# Mutating a minibinder against a UPF0149 family protein

A phenylalanine flanked by glycines sits in a loop beside a largely helical, acid-rich surface. Loop and surface together form the site on our target, a UPF0149 family protein from a Gammaproteobacteria bacterium. The binder has 68 residues, arranged as two helices and a short tail. Every structure and every verdict on binding here is computed, not measured.

Target sequence: MNLGYIEVEQTLKLYESDVDPACFHGMLSGLICAGVEEDEIDDWLPTLFSDRFMPQSDYERFAEDVLLVFQSLRAELDQDGFGFEILLPDDENSLDYRVGKMGSWCRGYLLAFLDYAETARESLPDDCAEFIGDVEQIVDIEIDDDEPDEILDESFVMLEEHLRVGVQLVYEHLNPLQHD

Starting binder: MLSEEERRERIREAKEAVRDLTRDPTEAIREDGRLSREDRRRLISAFYRAFRRQFWPEIAVFFKKLRR

In silico complex, binder last:
């Protein structure tokens, strides 16, 4: 599945969802880490809309599109190696914009993970609990305008990598029964 | 003072360099397609811990304008 930021954005706008693509992808990542299966997504889907009416046929089409993204995302996490990537605007966008969307991704991840994980936060493995705390710090992230652009760009790349590896870490610890 | 094109090129180079740092754990997992889930968790945990210890203190400083 090669869904890009723009394609997800267009889909979310088509269905008048309140979330941006980064938040959407973060939420799906959090659900998957929490162990939510694809047949349990129906409980979560309404949270993508405020108290809006949606025709049943539009809802069903949207649910199908979300299921495809969910399946693709889980497949990335199941790949050998670190195939999972977080969904952010590309580097043709300003660093400020991308940093804000990284915060949005983290907010979505926390909302979904903390609501749906059966493992109590205080019972998480130490590394997982540490990662969740790191994600909480990134939610309200702002760049420091006093630093050189090169340093900020490099730091952002490292933050992206941290999130990528941390999501994989949480997935592996909380989904141990995937091996046949 | 870099142009936008030069800045994007440096970002791509930084991403490639970071991915080079993860190559060894990734290659070990890929080459042994029979690692148990437990072995896979152990390898990922070790990499996560080493990566965070090395880089988190450096990068977190640049983003300490958090609302907490």
């Amino acid at each position: 599945m090669n869904l890009g930021y723009i394609e997800v954005e267009q889909t979310l706008k088509l269905y008048e969802s309140d979330v941006d693509p980064a938040c959407f992808h973060g939420m799906l990542s959090g659900l998957i880490c929490a162990g939510v299966e694809e047949d349990e997504i129906d409980d979560w889907l309404p949270t993508l809309f405020s108290d809006r009416f949606m025709p049943q046929s539009d809802y069903e089409r949207f649910a199908e599109d979300v299921l495809l993204v969910f399946q693709s995302l889980r497949a990335e996490l199941d790949q050998d190696g670190f195939g999972f990537e977080i969904l952010l605007p590309d580097d043709e966008n300003s660093l400020d914009y991308r940093v804000g969307k990284m915060g949005s991704w983290c907010r979505g991840y926390l909302l979904a993970f903390l609501d749906y994980a059966e493992t109590a936060r205080e019972s998480l493995p130490d590394d997982c609990a540490e990662f969740i705390g790191d994600v909480e710090q990134i939610v309200d992230i702002e760049i420091d305008d006093d630093e050189p652009d090169e340093i900020l760009d490099e730091s952002f790349v490292m933050l992206e990598e941290h999130l990528r590896v941390g999501v994989q870490l949480v997935y592996e610890h909380l989904n141990p029964l995937q091996h046949d | 003072m870099l142009s936008e094109e030069e800045r994007r090129e440096r970002i791509r180079e930084a991403k490639e360099a970071v991915r080079d740092l993860t190559r060894d754990p990734t290659e070990a997992i890929r080459e042994d397609g029979r690692l148990s889930r437990e072995d896979r968790r152990r390898l990922i945990s070790a990499f996560y811990r080493a990566f965070r210890r090395q880089f988190w203190p450096e990068i977190a400083v640049f983003f300490k304008k958090l609302r907490r």

Each design mutates the template, meaning the best binder so far, and is compared with it.

## Ile29Met

Ile29, in the binder's first helix, has no lasting contact with the target. Predicted binding improves after Ile29Met, and this design becomes the template. Met29 lies against the target's Asp80, Gly81 and Phe82, and binder Pro25 now meets Phe82 too. The longer, flexible side chain probably reaches a loop that isoleucine cannot.

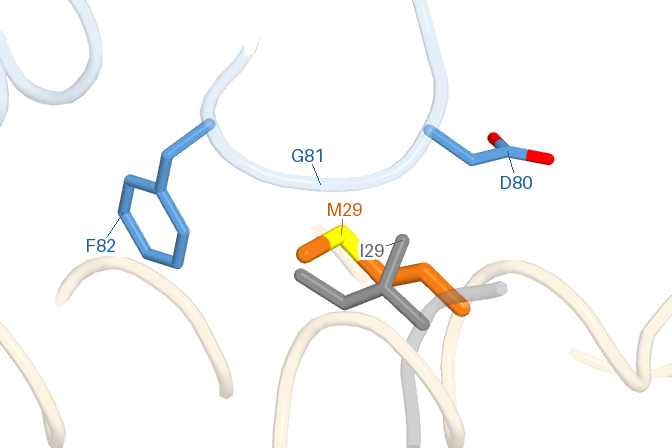
Ile29Met beside target Asp80, Gly81 and Phe82, with the old side chain gray, the new one orange and target residues blue. In every panel, a dashed line is a polar contact in that particular model; only those that persist from model to model count as bonds in the text.

## Lys15Phe

Lys15, in the first helix, only grazes target Val157 and Glu160. The Lys15Phe variant is predicted to bind less strongly and is dropped. Phe15 finds no steady partner, the binder shifts, and its Arg7 loses salt bridges to target Asp149 and Asp153. A positive charge likely suits this acidic area better than an aromatic ring.

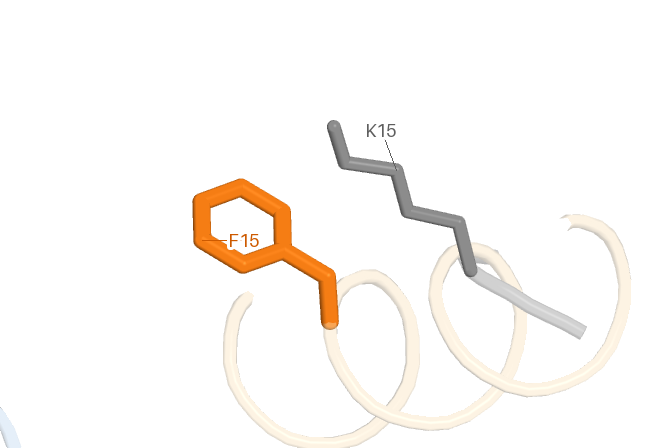
Lys15Phe, with the old binder laid onto the new pose and no target residue near enough to draw.

## Arg8Lys and Arg19Glu

In the first helix, Arg8 rests on target Asp91 and Glu92, while Arg19 forms salt bridges with target Glu85 and Glu161 and touches Arg164. With these mutations, predicted binding gets worse, so the template stays. Neither new residue keeps a steady contact. Reversing a charge beside two glutamates is a plausible cause, though the shorter Lys8 may contribute.

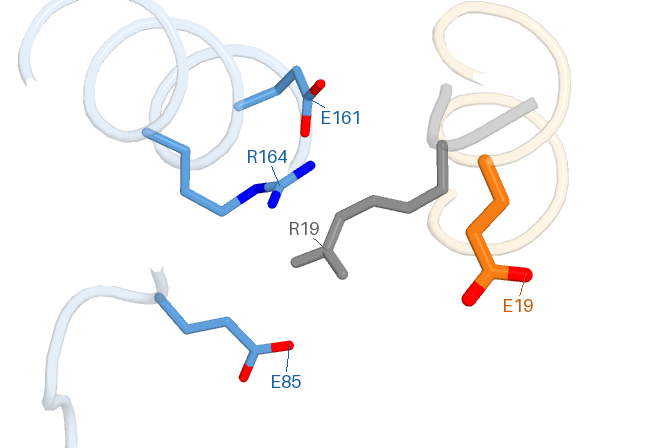
Arg19Glu with target Glu85, Glu161 and Arg164.

## Ile44Asn and Leu66Arg

Ile44, in the second helix, nestles among target Phe82, Gln168, Leu169 and Glu172. Leu66, in the tail, touches target Glu142, Ile143 and Asp144. In the prediction, this design falls far short of the template. Asn44 merely brushes Gln168 and Glu172, while Arg66 touches Glu142 and makes a backbone hydrogen bond with target Asp140. Lost hydrophobic packing at position 44 is a likely cost, but the mutations are not separated.

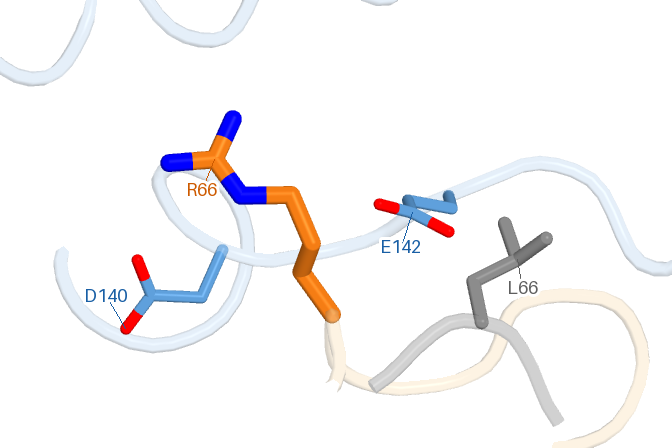
Leu66Arg with target Asp140 and Glu142, the old binder laid onto the new pose.

## Arg10Lys and Phe62Arg

Arg10, in the first helix, pairs with target Glu150. Phe62, ending the second helix, contacts target Glu147, Ile151, Leu152 and Ser155. The computed result is no real change from the template, which is kept. Lys10 hardly reaches Glu150, and Arg62 retains only Ile151. The contacts do not explain why these losses cost so little.

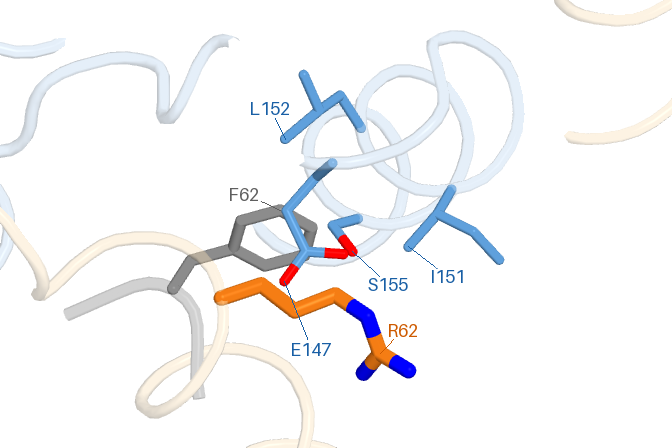
Phe62Arg with target Glu147, Ile151, Leu152 and Ser155.

## Arg41Pro and Phe55Tyr

In the second helix, Arg41 leans on target Glu172 and His173, and Phe55 on target Met158. Predicted binding remains comparable after these mutations, and neither is kept. Both new residues hold the same partners, and the Pro41 backbone adds a hydrogen bond to His173. The preserved packing may be why proline, usually awkward in a helix, is tolerated.

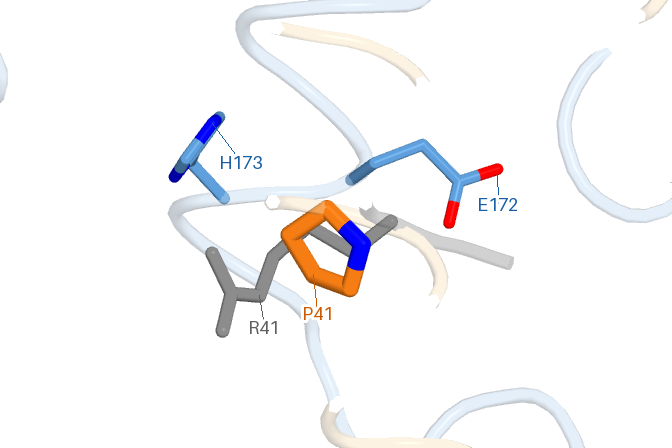
Arg41Pro with target Glu172 and His173.

## Ser45Glu and Phe51Tyr

Also in the second helix, Ser45 hydrogen-bonds to target His173, and Phe51 lies against target Glu161 and His162. This variant is predicted to bind more strongly and becomes the template. Tyr51 keeps the ring's contacts and adds a hydrogen bond to the backbone of target Met158. Glu45 reaches target Leu169, though it nears the like-charged Asp127. Binder Lys64 also gains a backbone hydrogen bond with target Glu142. The added hydroxyl may help, but either mutation could be responsible.

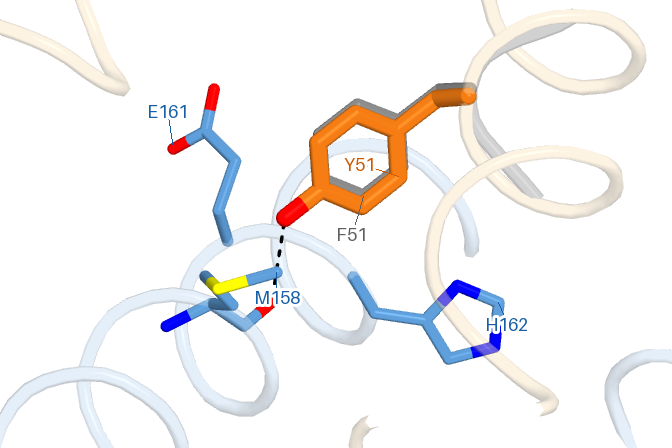
Phe51Tyr with target Met158, Glu161 and His162.

## Thr22Arg and Lys65Asn

Thr22, in the first helix, touches target Phe82, while Lys65 in the tail skims target Gln137, Asp140 and Ile141. With this pair, predicted binding gets better, and both enter the template. Arg22 keeps Phe82, forms a salt bridge with target Glu161 and lies against target Arg164 despite their shared charge. Asn65 hydrogen-bonds to the Asp140 backbone. Binder Arg19 loses its salt bridges, but the gains seem to outweigh that.

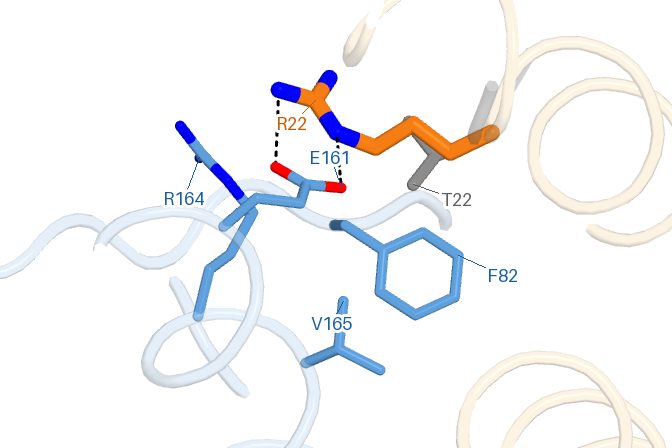
Thr22Arg with target Phe82, Glu161, Arg164 and Val165.

## Arg40Asn and Glu45Ile

Arg40, in the second helix, hydrogen-bonds to the target backbone at Leu77 and Gln79 and forms salt bridges with Asp80 and Glu172. Glu45 touches target Leu169 and now hydrogen-bonds to His173. The modelled binder underperforms the template by a wide margin. Asn40 only touches Asp80 and bonds to the backbone of target Gly81, while Ile45 keeps the packing without the hydrogen bond. Asparagine is probably too short to span the target's loop and helix, and it lacks the charge, although Ile45 may share the blame.

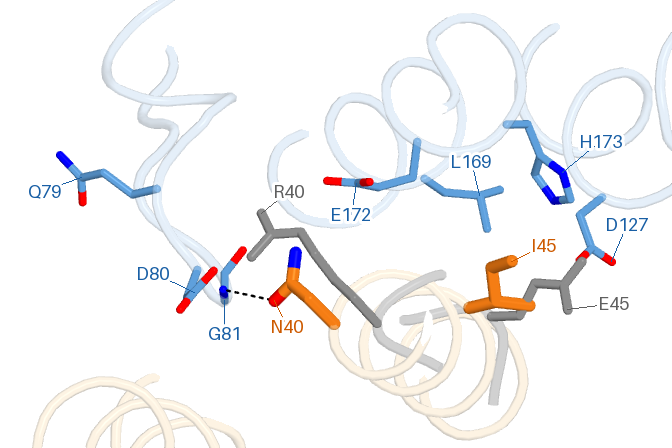
Arg40Asn and Glu45Ile with target Gln79, Asp80, Gly81, Leu169, Glu172 and His173.

## Phe63Leu

Phe63, at the start of the tail, sits among target Ile141, Leu152, Ser155 and Phe156. The prediction for Phe63Leu is a regression from the template. Leu63 keeps Ile141 but trades the others for target Gln137 and Ile138. The smaller side chain probably fills this mostly hydrophobic patch less well.

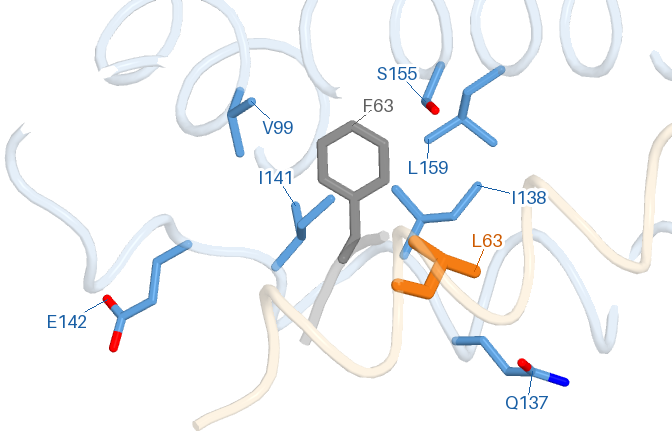
Phe63Leu with target Gln137, Ile138, Ile141, Ser155 and Leu159.

## Met29Leu and Leu66Ile

Met29 covers target Asp80, Gly81 and Phe82, and Leu66 now rests on target Gln137 and Ile138. Predicted binding deteriorates sharply after these mutations. Leu29 only skims Asp80 and Gly81, and Ile66 moves to target Ile141. Like isoleucine before it, leucine seems to lack methionine's reach at position 29, though the change at 66 may also matter.

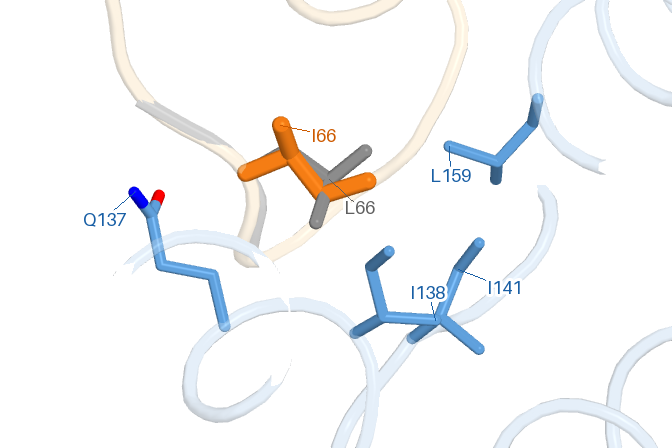
Leu66Ile with target Gln137, Ile138, Ile141 and Leu159.

## Thr26Ile and Glu45Ile

Thr26, in the first helix, touches target Gly81, and Glu45 contacts target Leu169 and His173. The variant is expected to bind less strongly than the template. Ile26 gains target Phe82 as binder Met29 loses it, and Ile45 again lacks the hydrogen bond to His173. Crowding at the loop, the missing bond or both may be the reason.

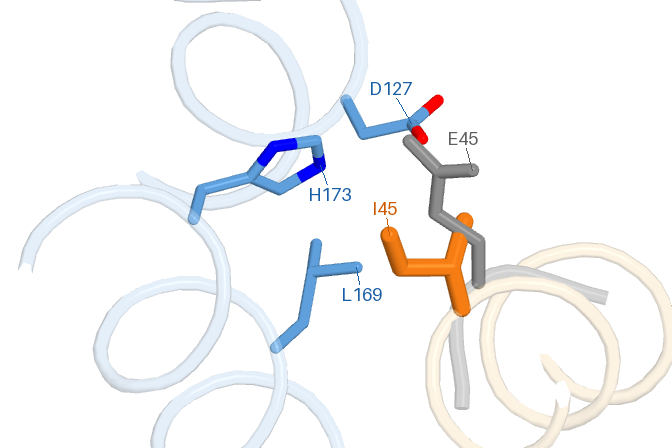
Glu45Ile with target Asp127, Leu169 and His173.

## Phe47Ile and Leu66Ala

Phe47, in the second helix, spans target Phe82 and Val165, while Leu66 touches target Gln137 and Ile138. Here predicted binding gets much worse. Ile47 loses Val165, and Ala66 contacts only target Ile141. Both side chains shrink, so reduced hydrophobic packing at either position could account for the drop.

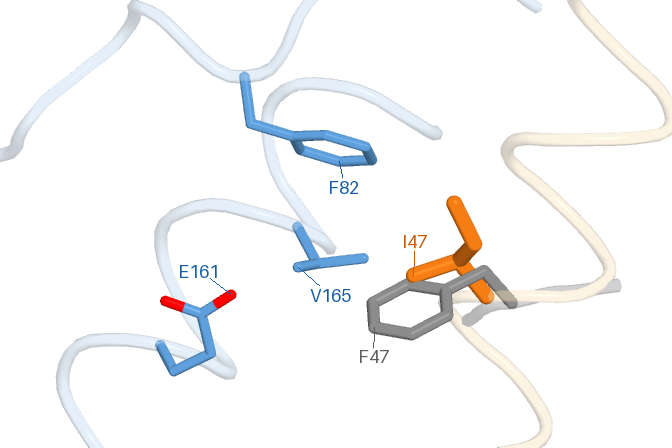
Phe47Ile with target Phe82, Glu161 and Val165.

## Val18Ala and Phe62Tyr

Val18, in the first helix, meets target Val157 and Glu161, and Phe62 meets target Glu147, Ile151 and Ser155. The modelled binder performs like the template, which stays. Ala18 retains only Glu161, while Tyr62 preserves the ring's contacts. Neither position seems very demanding.

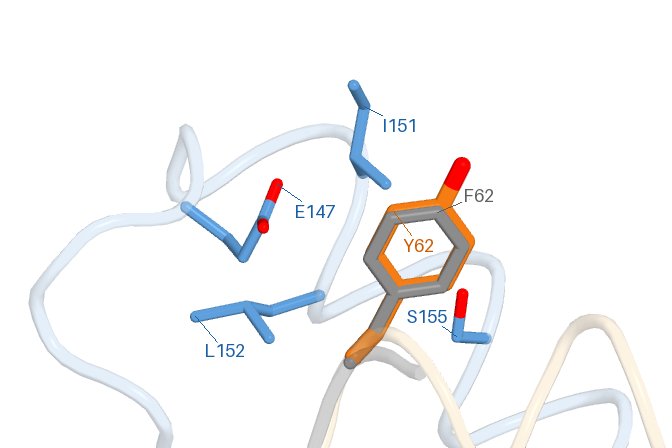
Phe62Tyr with target Glu147, Ile151, Leu152 and Ser155.

## Arg37Ile and Tyr48Phe

In the second helix, Arg37 pairs with target Glu172 and touches Leu177 and His179. Tyr48 lies among target Asp127, Phe131, His162, Val165, Gly166 and Leu169, and hydrogen-bonds to Glu130. The prediction is essentially no change from the template, and neither mutation is kept. Ile37 trades the salt bridge for wider contact with the target's C-terminal stretch. Phe48 loses only the hydrogen bond, suggesting that the ring matters more than its hydroxyl.

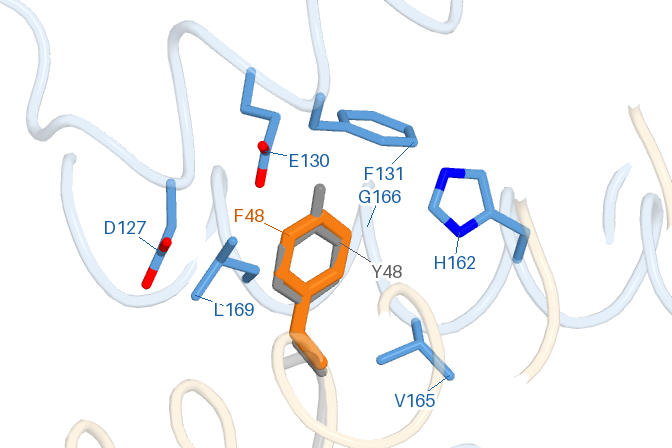
Tyr48Phe with target Asp127, Glu130, Phe131, His162, Val165, Gly166 and Leu169.

## Arg41Met

Arg41 lies against target Glu172 and His173. Predicted binding remains comparable after Arg41Met, so the template is unchanged. Met41 touches the same residues, as proline does. This position appears to need no charge.

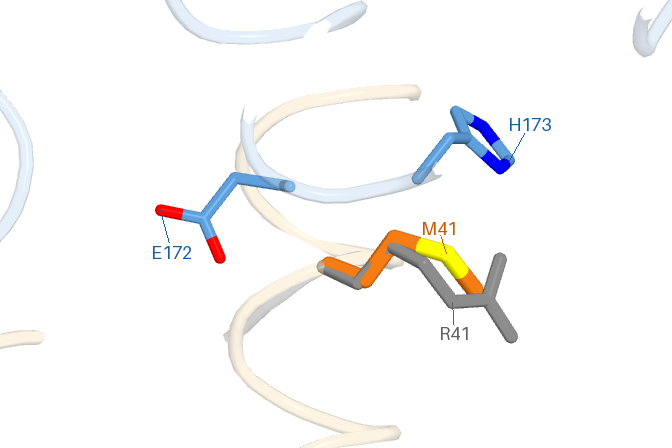
Arg41Met with target Glu172 and His173.

## Phe55Val and Phe63His

Phe55 rests on target Met158, and Phe63 on target Ile141, Leu152, Ser155 and Phe156. This variant is predicted to bind less strongly. Val55 still reaches Met158, but His63 has no steady partner, and binder Lys64 loses its backbone bond with target Glu142. Alongside Phe63Leu, this suggests position 63 prefers a large nonpolar ring, although Val55 may add to the loss.

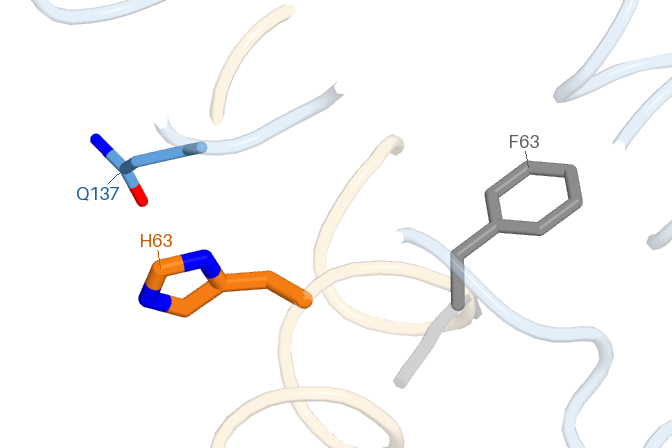
Phe63His with target Gln137, the old binder laid onto the new pose.

## Ile11Leu

Ile11, in the first helix, touches target Asp91 and Asp153. With Ile11Leu, the modelled binder matches the template without replacing it. Leu11 keeps only Asp91, while binder Arg7 gains a salt bridge to target Asp149, which may offset the loss.

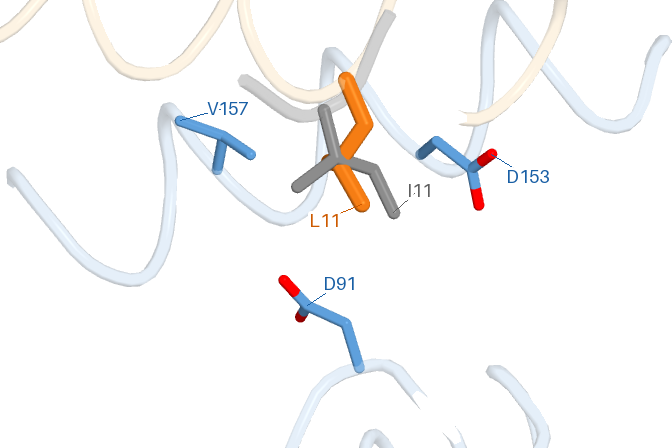
Ile11Leu with target Asp91, Asp153 and Val157.

## The final design

The best design carries Thr22Arg, Ile29Met, Ser45Glu, Phe51Tyr and Lys65Asn. Its interface is modelled with confidence, and it is predicted to bind far better than the starting binder.

Final binder: MLSEEERRERIREAKEAVRDLRRDPTEAMREDGRLSREDRRRLIEAFYRAYRRQFWPEIAVFFKNLRR

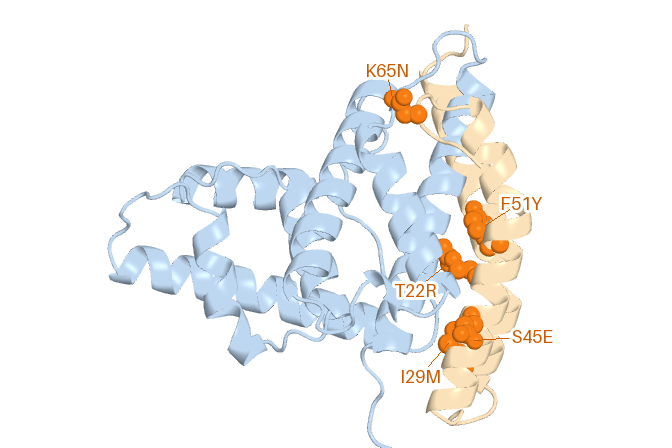
The final complex, with the target pale blue, the binder pale orange and side chains that differ from the start as orange spheres.

## What this target wants

The predictions favor a binder that surrounds target Phe82 and the nearby helix with well-fitted hydrophobic side chains. The clearest case is methionine at binder position 29. Binder Ile44 and Phe47 also look important, though that evidence comes from paired mutations. Further along, the favored binder has an aromatic ring at 48, with or without a hydroxyl, and phenylalanine at 63. Leucine at 66 is worth keeping, since every design replacing it fares far worse, albeit always with a second mutation.

The favored polar residues have specific partners. Binder Arg40 links target Asp80 and Glu172, binder Arg22 pairs with target Glu161, and binder Glu45 bonds to target His173. Binder Tyr51 and Asn65 hydrogen-bond to the target's backbone. None of these is tested alone.

Binder positions 10, 11, 18, 37, 41 and 62 tolerate the substitutions tried. The predictions argue against an aromatic ring at 15, leucine or isoleucine at 29 and a smaller side chain at 63. More tentatively, they disfavor an acid at 19, short polar residues at 40 and 44, isoleucine at 45 and loss of the ring at 47.